The target is copper resistance protein C from Pseudomonas syringae pv. tomato. The binding site spans two strands and their adjoining loops.

Target sequence: HPKLVSSTPAEGSEGAAPAKIELHFSENLVTQFSGAKLVMTAMPGMEHSPMAVKAAVSGGGDPKTMVITPASPLTAGTYKVDWRAVSSDTHPITGSVTFKVK

The starting binder is an antibody Fv: VH: EVQLVQSGAEVKKPGSSVKVSCKASGGIFSELDISWVRQAPGQGLEWMGGIFPDVDKNNYAQKFQGRVTITADESTSTAYMELSSLRSEDTAVYYCARIPPDGAMGLDSWGQGTLVTVSS VL: NFMLTQPHSVSESPGKTVTISCTRSSGSITDTIVYWYQQRPGSAPTTVIYRNSNRPSGVPDRFSGSIDSSSNSASLTISGLKTEDEADYYCQSLDLIFQESVFGGGTKLTVL

Backbone model:
Amino acid sequence: HPKLVSSTPAEGSEGAAPAKIELHFSENLVTQFSGAKLVMTAMPGMEHSPMAVKAAVSGGGDPKTMVITPASPLTAGTYKVDWRAVSSDTHPITGSVTFKVK
Amino acid sequence: EVQLVQSGAEVKKPGSSVKVSCKASGGIFSELDISWVRQAPGQGLEWMGGIFPDVDKNNYAQKFQGRVTITADESTSTAYMELSSLRSEDTAVYYCARIPPDGAMGLDSWGQGTLVTVSS
Amino acid sequence: NFMLTQPHSVSESPGKTVTISCTRSSGSITDTIVYWYQQRPGSAPTTVIYRNSNRPSGVPDRFSGSIDSSSNSASLTISGLKTEDEADYYCQSLDLIFQESVFGGGTKLTVL
């Protein structure tokens, strides 16, 4: 089963706006059955319903990595990446990573 | 239990497009991981593609790439399949079916089907 | 792409046992998982086996699924056949190279 091994930004972290978000999995992914979506869940001082953030999702050259590249620089706020990972064992795993941008 | 209810039968001319809806209900999450499968008269099942809205992912069988578009509207719990440049060979019953959390592309709940007839 | 080959038809008497095969043409049947669907005439398919051998709630235990790596096939076995089992049956698996879902050609089961 694929597992999320690490991410940049890390779960629960707070920092500068990343140019890209990387999800590192334990196994090679089947791209057509795997995906990720970036949403914003809060602005400074105000939580809100998840709002889709335009981003491109690609492999990172490493078949165990998903790369999420925002279309525009991320503004201050709280962001979540919802992900689905399927490897050659065909067992789908889902999860999320949450981080803040100052 | 997720229940899937599809739009009604359609008669189309060659060269036109059809858009079939698939509304999910049953008190289970608004999320729609849906596969589309068609069946020509007297023939077997044929996978067309699917959608995973919570991760912004669509996939399509190579045979239909360029002619099929699958979308979802989470606010109405409805998935759509649009097939363009229709030919008589596209006459079929079109099914939507749910992809459960533990199924990669396996299916557990099927809609009732939508007959699309393309007149030659 | 690989194909999943099923017999076109099988028949058997009520109370007996039937086995429907699903043979993978290239690569190993154990590379992916297999699902089975039942379609009665005029109806939408329903799922009778998921992930090789599991039964959804409501599917009788007389339905069973299995994998045989030596023949490179999956099998659906229906014991204690009833007339209501008369239907078309389809296997499904995944092509991990072309990353598509693949259905078998279907098997018409006639009960008597």

Binder residues are marked HC (heavy chain) or LC (light chain), and unmarked residues belong to the target. Numbering is sequential along each chain. The site covers L29 to K37 and most of D82 to P92. All structures and binding effects described here are computed, not measured. Each design is compared with the parent sequence, the best one up to that point.

## Design 1

In HC G103W/LC Q99E, the original glycine grazes R84 and P92, while the glutamine lies against V30 and Q32 and hydrogen-bonds to the T31 and Q32 backbone. Predicted affinity increases, and this becomes the parent sequence. HC W103 bonds to R84 through its backbone, and LC E99 keeps the glutamine's bonds while adding packing against T31. Either substitution could account for the gain.

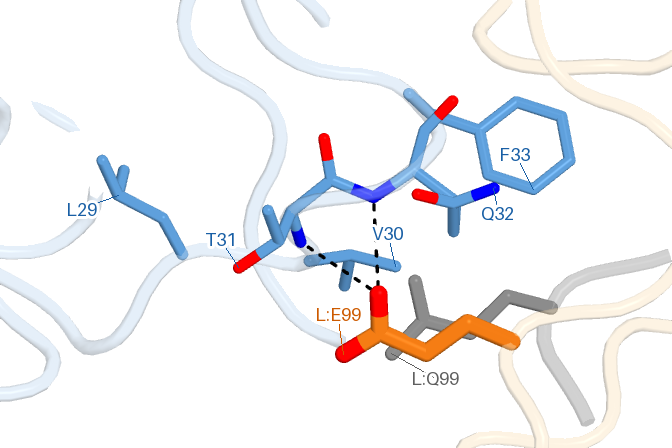
LC Q99E, with the old side chain in gray, the new one in orange and target residues L29 to F33 in blue. Each close-up shows one of several predicted models, with close polar atoms joined by dashes; the text counts only contacts that most of the models share.

## Design 2

HC P101Y/M105V replaces a proline that brushes P92 and a methionine resting on F33. Predicted affinity is essentially unchanged, so the parent sequence stays. HC V105 contacts both F33 and T90, while HC Y101 remains peripheral. A new backbone bond between HC A104 and T90 may be offset by the lost bond from HC W103 to R84.

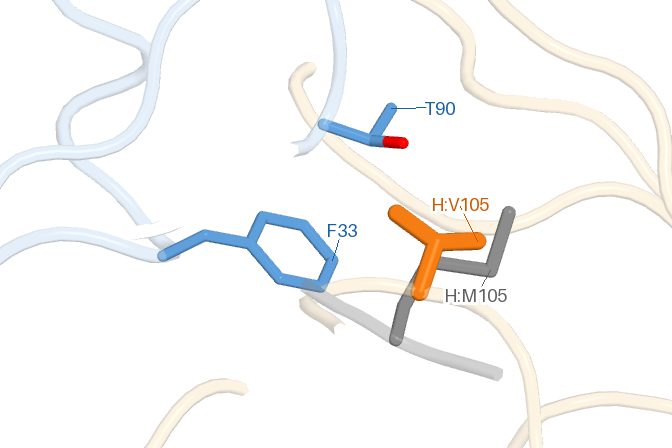
HC M105V beside F33 and T90.

## Design 3

HC V55L/W103D alters a valine seated against G35, A36, W83 and R84, and the tryptophan whose backbone bonds to R84. The design ranks about level and is not kept. HC L55 trades A36 and W83 for F33 and S34, and HC D103 makes only light contact. Leucine appears tolerable, at least in this pairing.

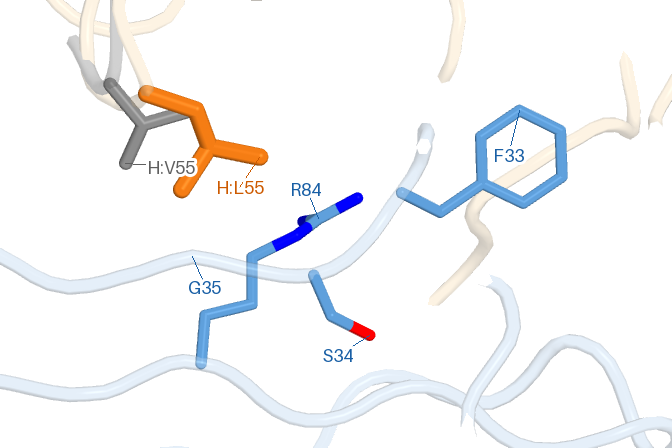
HC V55L near F33, S34, G35 and R84, with the old binder overlaid on the new pose.

## Design 4

HC P53L/V55I changes the same valine and a proline at the edge of K37. Predicted affinity falls sharply. The HC L53 backbone bonds to K37, but HC I55 contacts S34, G35 and R84 without A36 or W83. Leucine gives up those contacts too in design 3, so the cost may lie in isoleucine's branching or in losing the proline's rigidity.

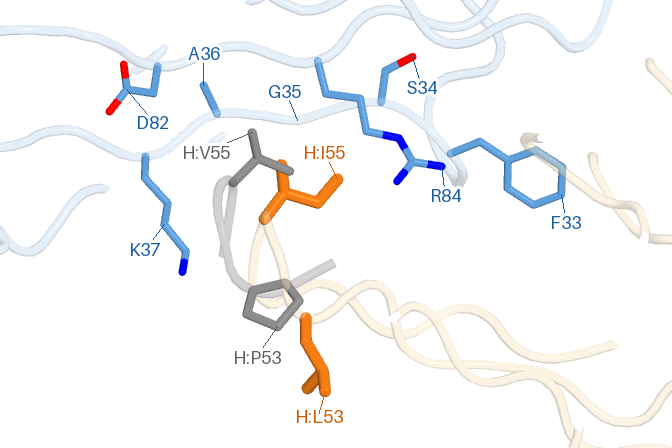
HC P53L/V55I with F33 to K37, D82 and R84.

## Design 5

HC P53D/N59L replaces that proline and an asparagine that touches Q32 and bonds to its backbone. The design ranks far lower. HC D53 only skims K37, while HC L59 lies against Q32 and F33 without the hydrogen bond. Losing that bond, the proline or both is a plausible cause.

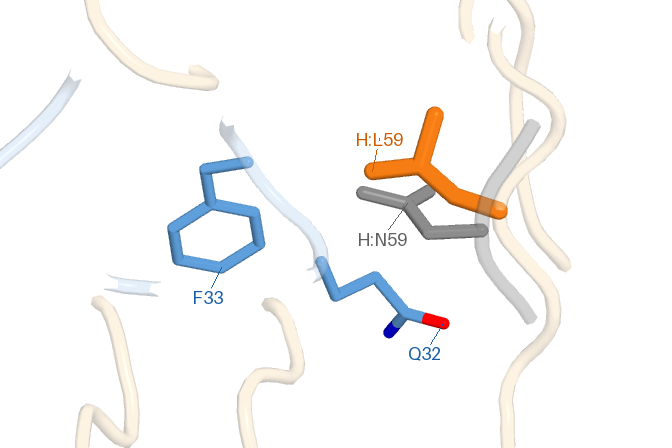
HC N59L beside Q32 and F33.

## Design 6

In HC A104Y/LC E99L, the alanine sits against V86 and T90 with its backbone bonded to R84, and the glutamate bonds to the T31 and Q32 backbone. Predicted affinity decreases greatly, and no reliable binding pose emerges. Tyrosine may crowd the alanine's space, and a leucine side chain cannot form hydrogen bonds.

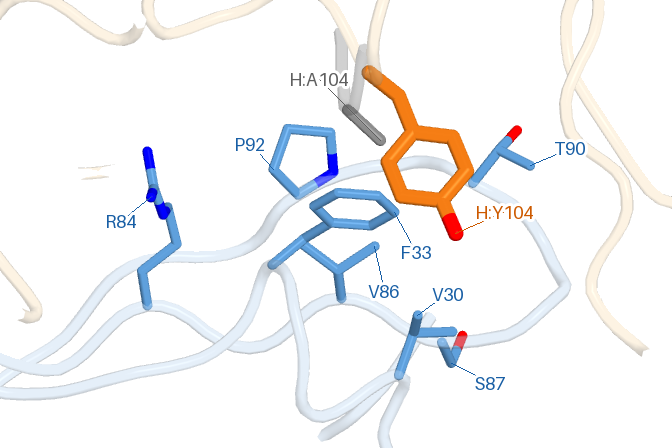
HC A104Y among target residues including R84, V86, T90 and P92.

## Design 7

HC I99T/LC S101A changes residues in marginal contact with R84 and F33, respectively. Predicted affinity falls steeply. Neither replacement touches the target consistently, and HC W47 loses its packing against F33. The direct contacts explain little, so the original residues may help support the binding loops.

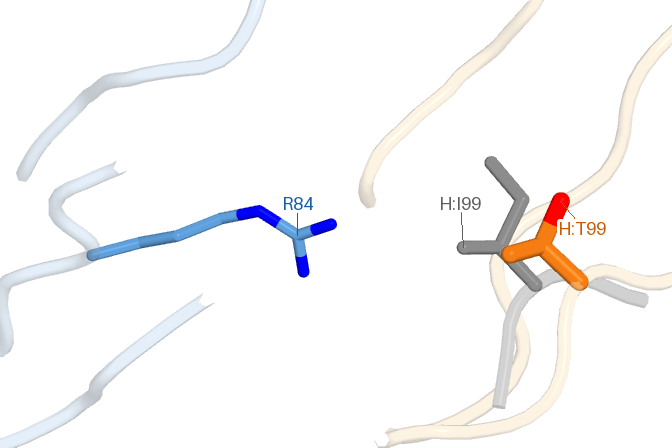
HC I99T with R84.

## Design 8

LC T32S/E99D shortens a threonine that grazes S88 and T90 and the glutamate lying along V30 to Q32. The design ranks much lower, and its placement on the target is uncertain. Aspartate retains the charge but may fall short of the target backbone, although the serine could also contribute.

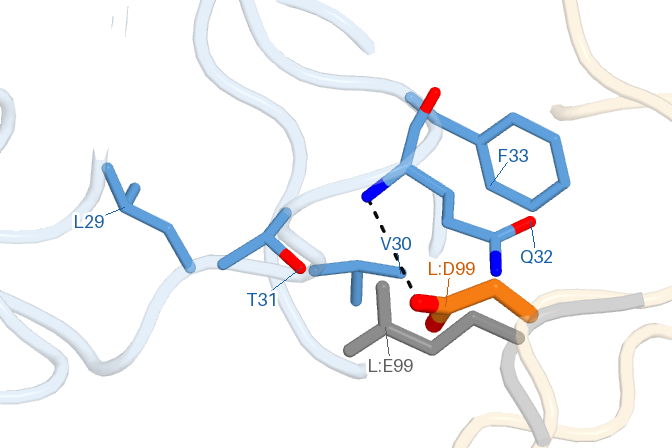
LC E99D alongside L29 to F33.

## Design 9

HC V55D/W103Q replaces the valine against G35, A36, W83 and R84 and the tryptophan bonded to R84 through its backbone. A large decrease in predicted affinity follows, with no dependable pose. Since design 3 tolerates changes at both positions, putting a charge in the valine's packed site is the likelier cause, though it is not isolated.

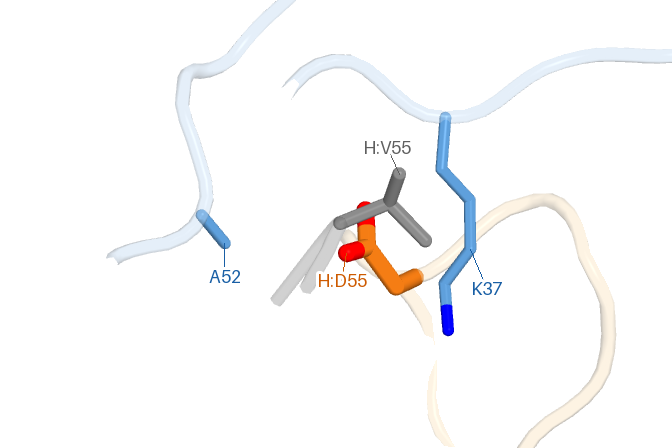
HC V55D with K37 and A52, the old binder superimposed on the new pose.

## Design 10

HC N59L/LC E99H changes two residues that both hydrogen-bond to the Q32 backbone. Predicted affinity falls far below that of the parent sequence. The complex cannot be modelled confidently, perhaps because both chains lose their polar hold on the same target loop.

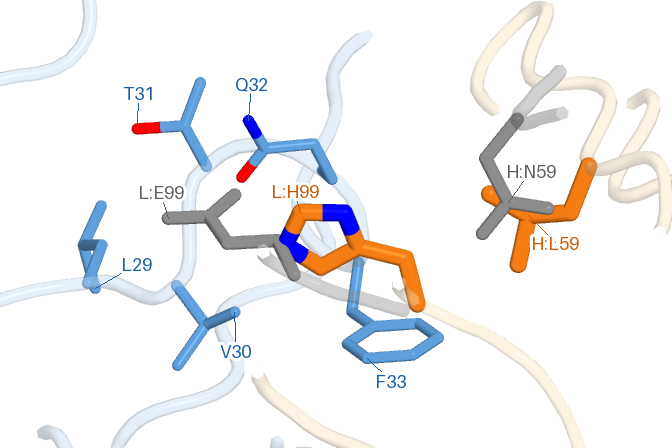
HC N59L/LC E99H around L29 to F33.

## Design 11

HC V55M/LC R51N replaces the valine on the target strands and an arginine that bonds to T90 and H91 and rests against H91. The design ranks far lower and has no well-defined pose. Asparagine probably lacks the arginine's reach, and methionine may fit the valine's site poorly.

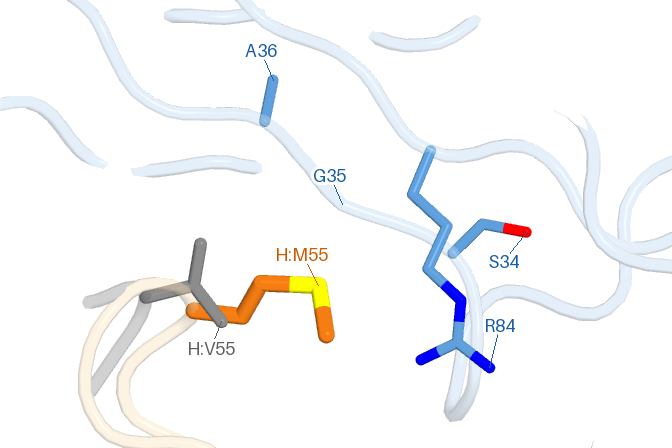
HC V55M near S34, G35, A36 and R84, with the old binder overlaid on the new pose.

## Design 12

LC R51Q/E99L alters the hydrogen-bond partners of T90 and H91 on one loop and of T31 and Q32 on the other. Predicted affinity decreases sharply, and new contacts cannot be assigned reliably. LC E99L also appears in design 6, which casts suspicion on the leucine without clearing either accompanying substitution.

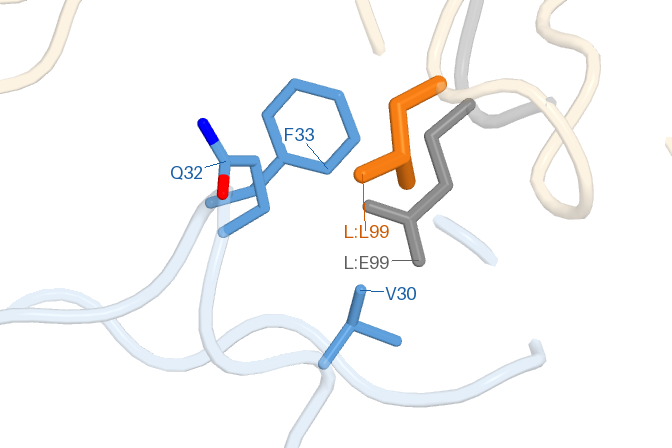
LC E99L near V30, Q32 and F33, with the old binder superimposed on the new pose.

## Design 13

HC F52I/D54I replaces a phenylalanine against F33 and R84 and an aspartate that brushes K37 and D82. The design ranks lower. HC I52 keeps the same partners and the HC I54 backbone bonds to K37, but HC V55 loses W83. A flat aromatic ring may suit F33 and R84 better than a branched side chain.

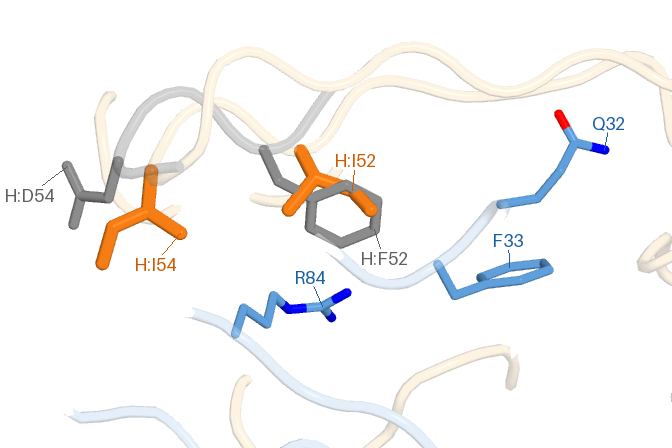
HC F52I/D54I with Q32, F33 and R84.

## Design 14

In HC P53Q/D56F, the proline grazes K37 and the aspartate lies against it. Predicted affinity decreases. HC F56 still contacts K37, whereas HC Q53 has no consistent partner. Removing a negative charge near the lysine, or loosening the loop, may be responsible.

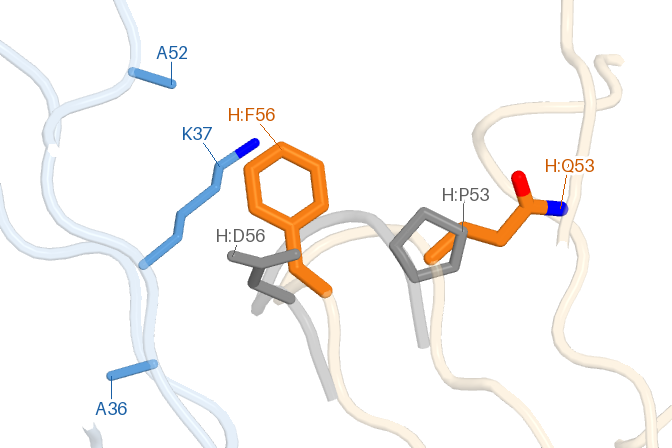
HC P53Q/D56F with A36, K37 and A52.

## Design 15

HC M105V/LC E99Q replaces the methionine on F33 and returns the glutamate along V30 to Q32 to glutamine. Predicted affinity rises slightly, and this becomes the parent sequence. HC V105 adds contact with T90, and HC A104 forms a backbone bond with T90, as in design 2. LC Q99 keeps the bonds to the target backbone and gains one to T31. Better contact with either loop could explain the small gain.

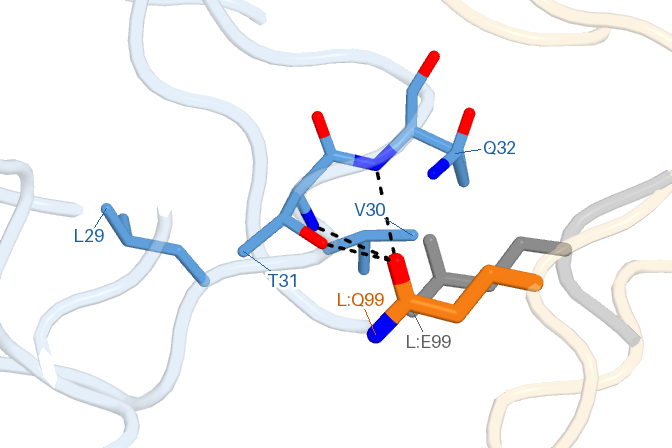
LC E99Q alongside L29 to Q32.

## Design 16

HC W103D/LC I33Y changes a tryptophan that now only skims R84, T90 and P92, and an isoleucine against D89 and T90. The design ranks slightly higher and is carried forward. Both replacements keep their predecessors' partners, while HC A104 loses some packing and HC D56 loses a salt bridge to K37. The contacts do not explain the improvement.

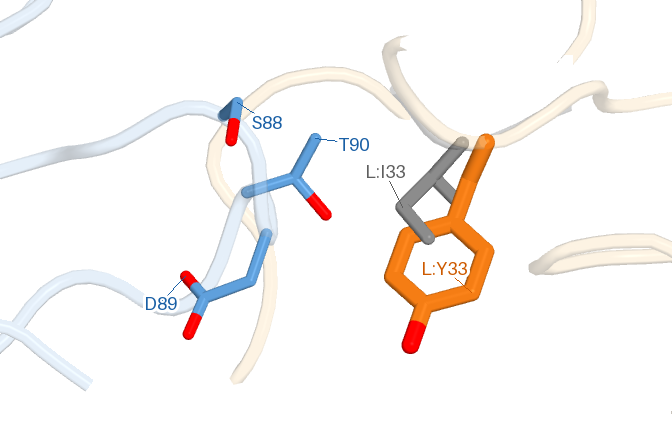
LC I33Y beside S88, D89 and T90.

## Design 17

HC D54E/LC L94Y replaces an aspartate whose backbone bonds to K37 and a leucine against V30 and F33. Predicted affinity falls substantially. HC E54 loses that bond, LC Y94 retains only F33, and HC W47 and HC F52 lose packing against F33 and R84, respectively. Either larger side chain may shift the interface.

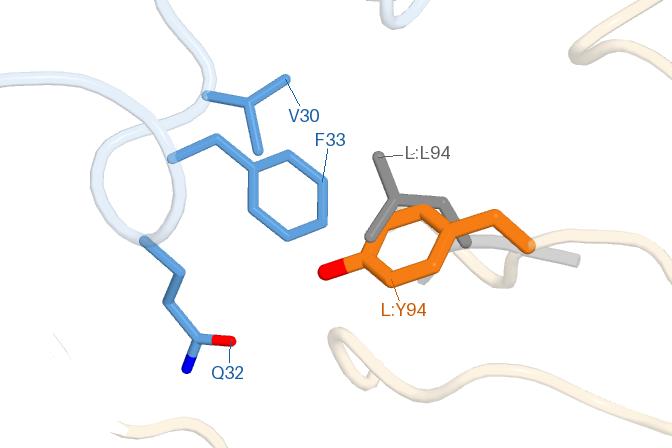
LC L94Y beside V30, Q32 and F33.

## The best design

Design 16 is the best overall, ranking far above the start with a confidently predicted interface. Its net substitutions are HC G103D/M105V and LC I33Y.

Final sequence: VH: EVQLVQSGAEVKKPGSSVKVSCKASGGIFSELDISWVRQAPGQGLEWMGGIFPDVDKNNYAQKFQGRVTITADESTSTAYMELSSLRSEDTAVYYCARIPPDDAVGLDSWGQGTLVTVSS VL: NFMLTQPHSVSESPGKTVTISCTRSSGSITDTYVYWYQQRPGSAPTTVIYRNSNRPSGVPDRFSGSIDSSSNSASLTISGLKTEDEADYYCQSLDLIFQESVFGGGTKLTVL

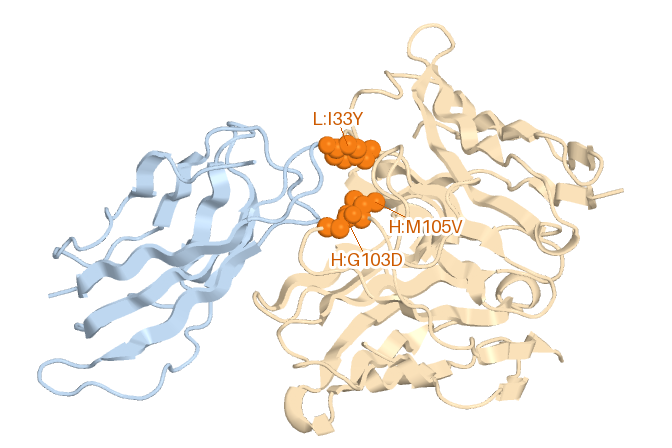
The final complex, with the target in pale blue, the binder in pale orange and side chains that differ from the start as orange spheres.

## What the predictions favor

Because substitutions come in pairs, preferences at single positions are inferences. The predictions favor a hydrophobic surround for F33, supplied by aromatic HC W47 and HC F52 and by leucine at LC 94. On the strands, they favor valine at HC 55, with leucine apparently tolerated, while HC D33 forms a salt bridge with R84.

The target loops call for polar side chains of sufficient reach. HC K57, HC N59 and glutamine or glutamate at LC 99 bond to the backbone at T31 and Q32, while LC R51 engages T90 and H91. Around T90, the best model combines small HC A104 and HC V105 with LC Y33 and LC Y35. HC 103 is more permissive, accepting tryptophan or aspartate.

The changes to avoid are those that accompany lower predicted affinity: charge at HC 55, bulk at HC 104 or LC 94, leucine in place of a hydrogen-bonding residue, and shorter side chains at LC 51 or LC 99. The predictions also favor retaining HC P53, HC I99 and LC S101, which make little contact but may hold the binding loops in shape.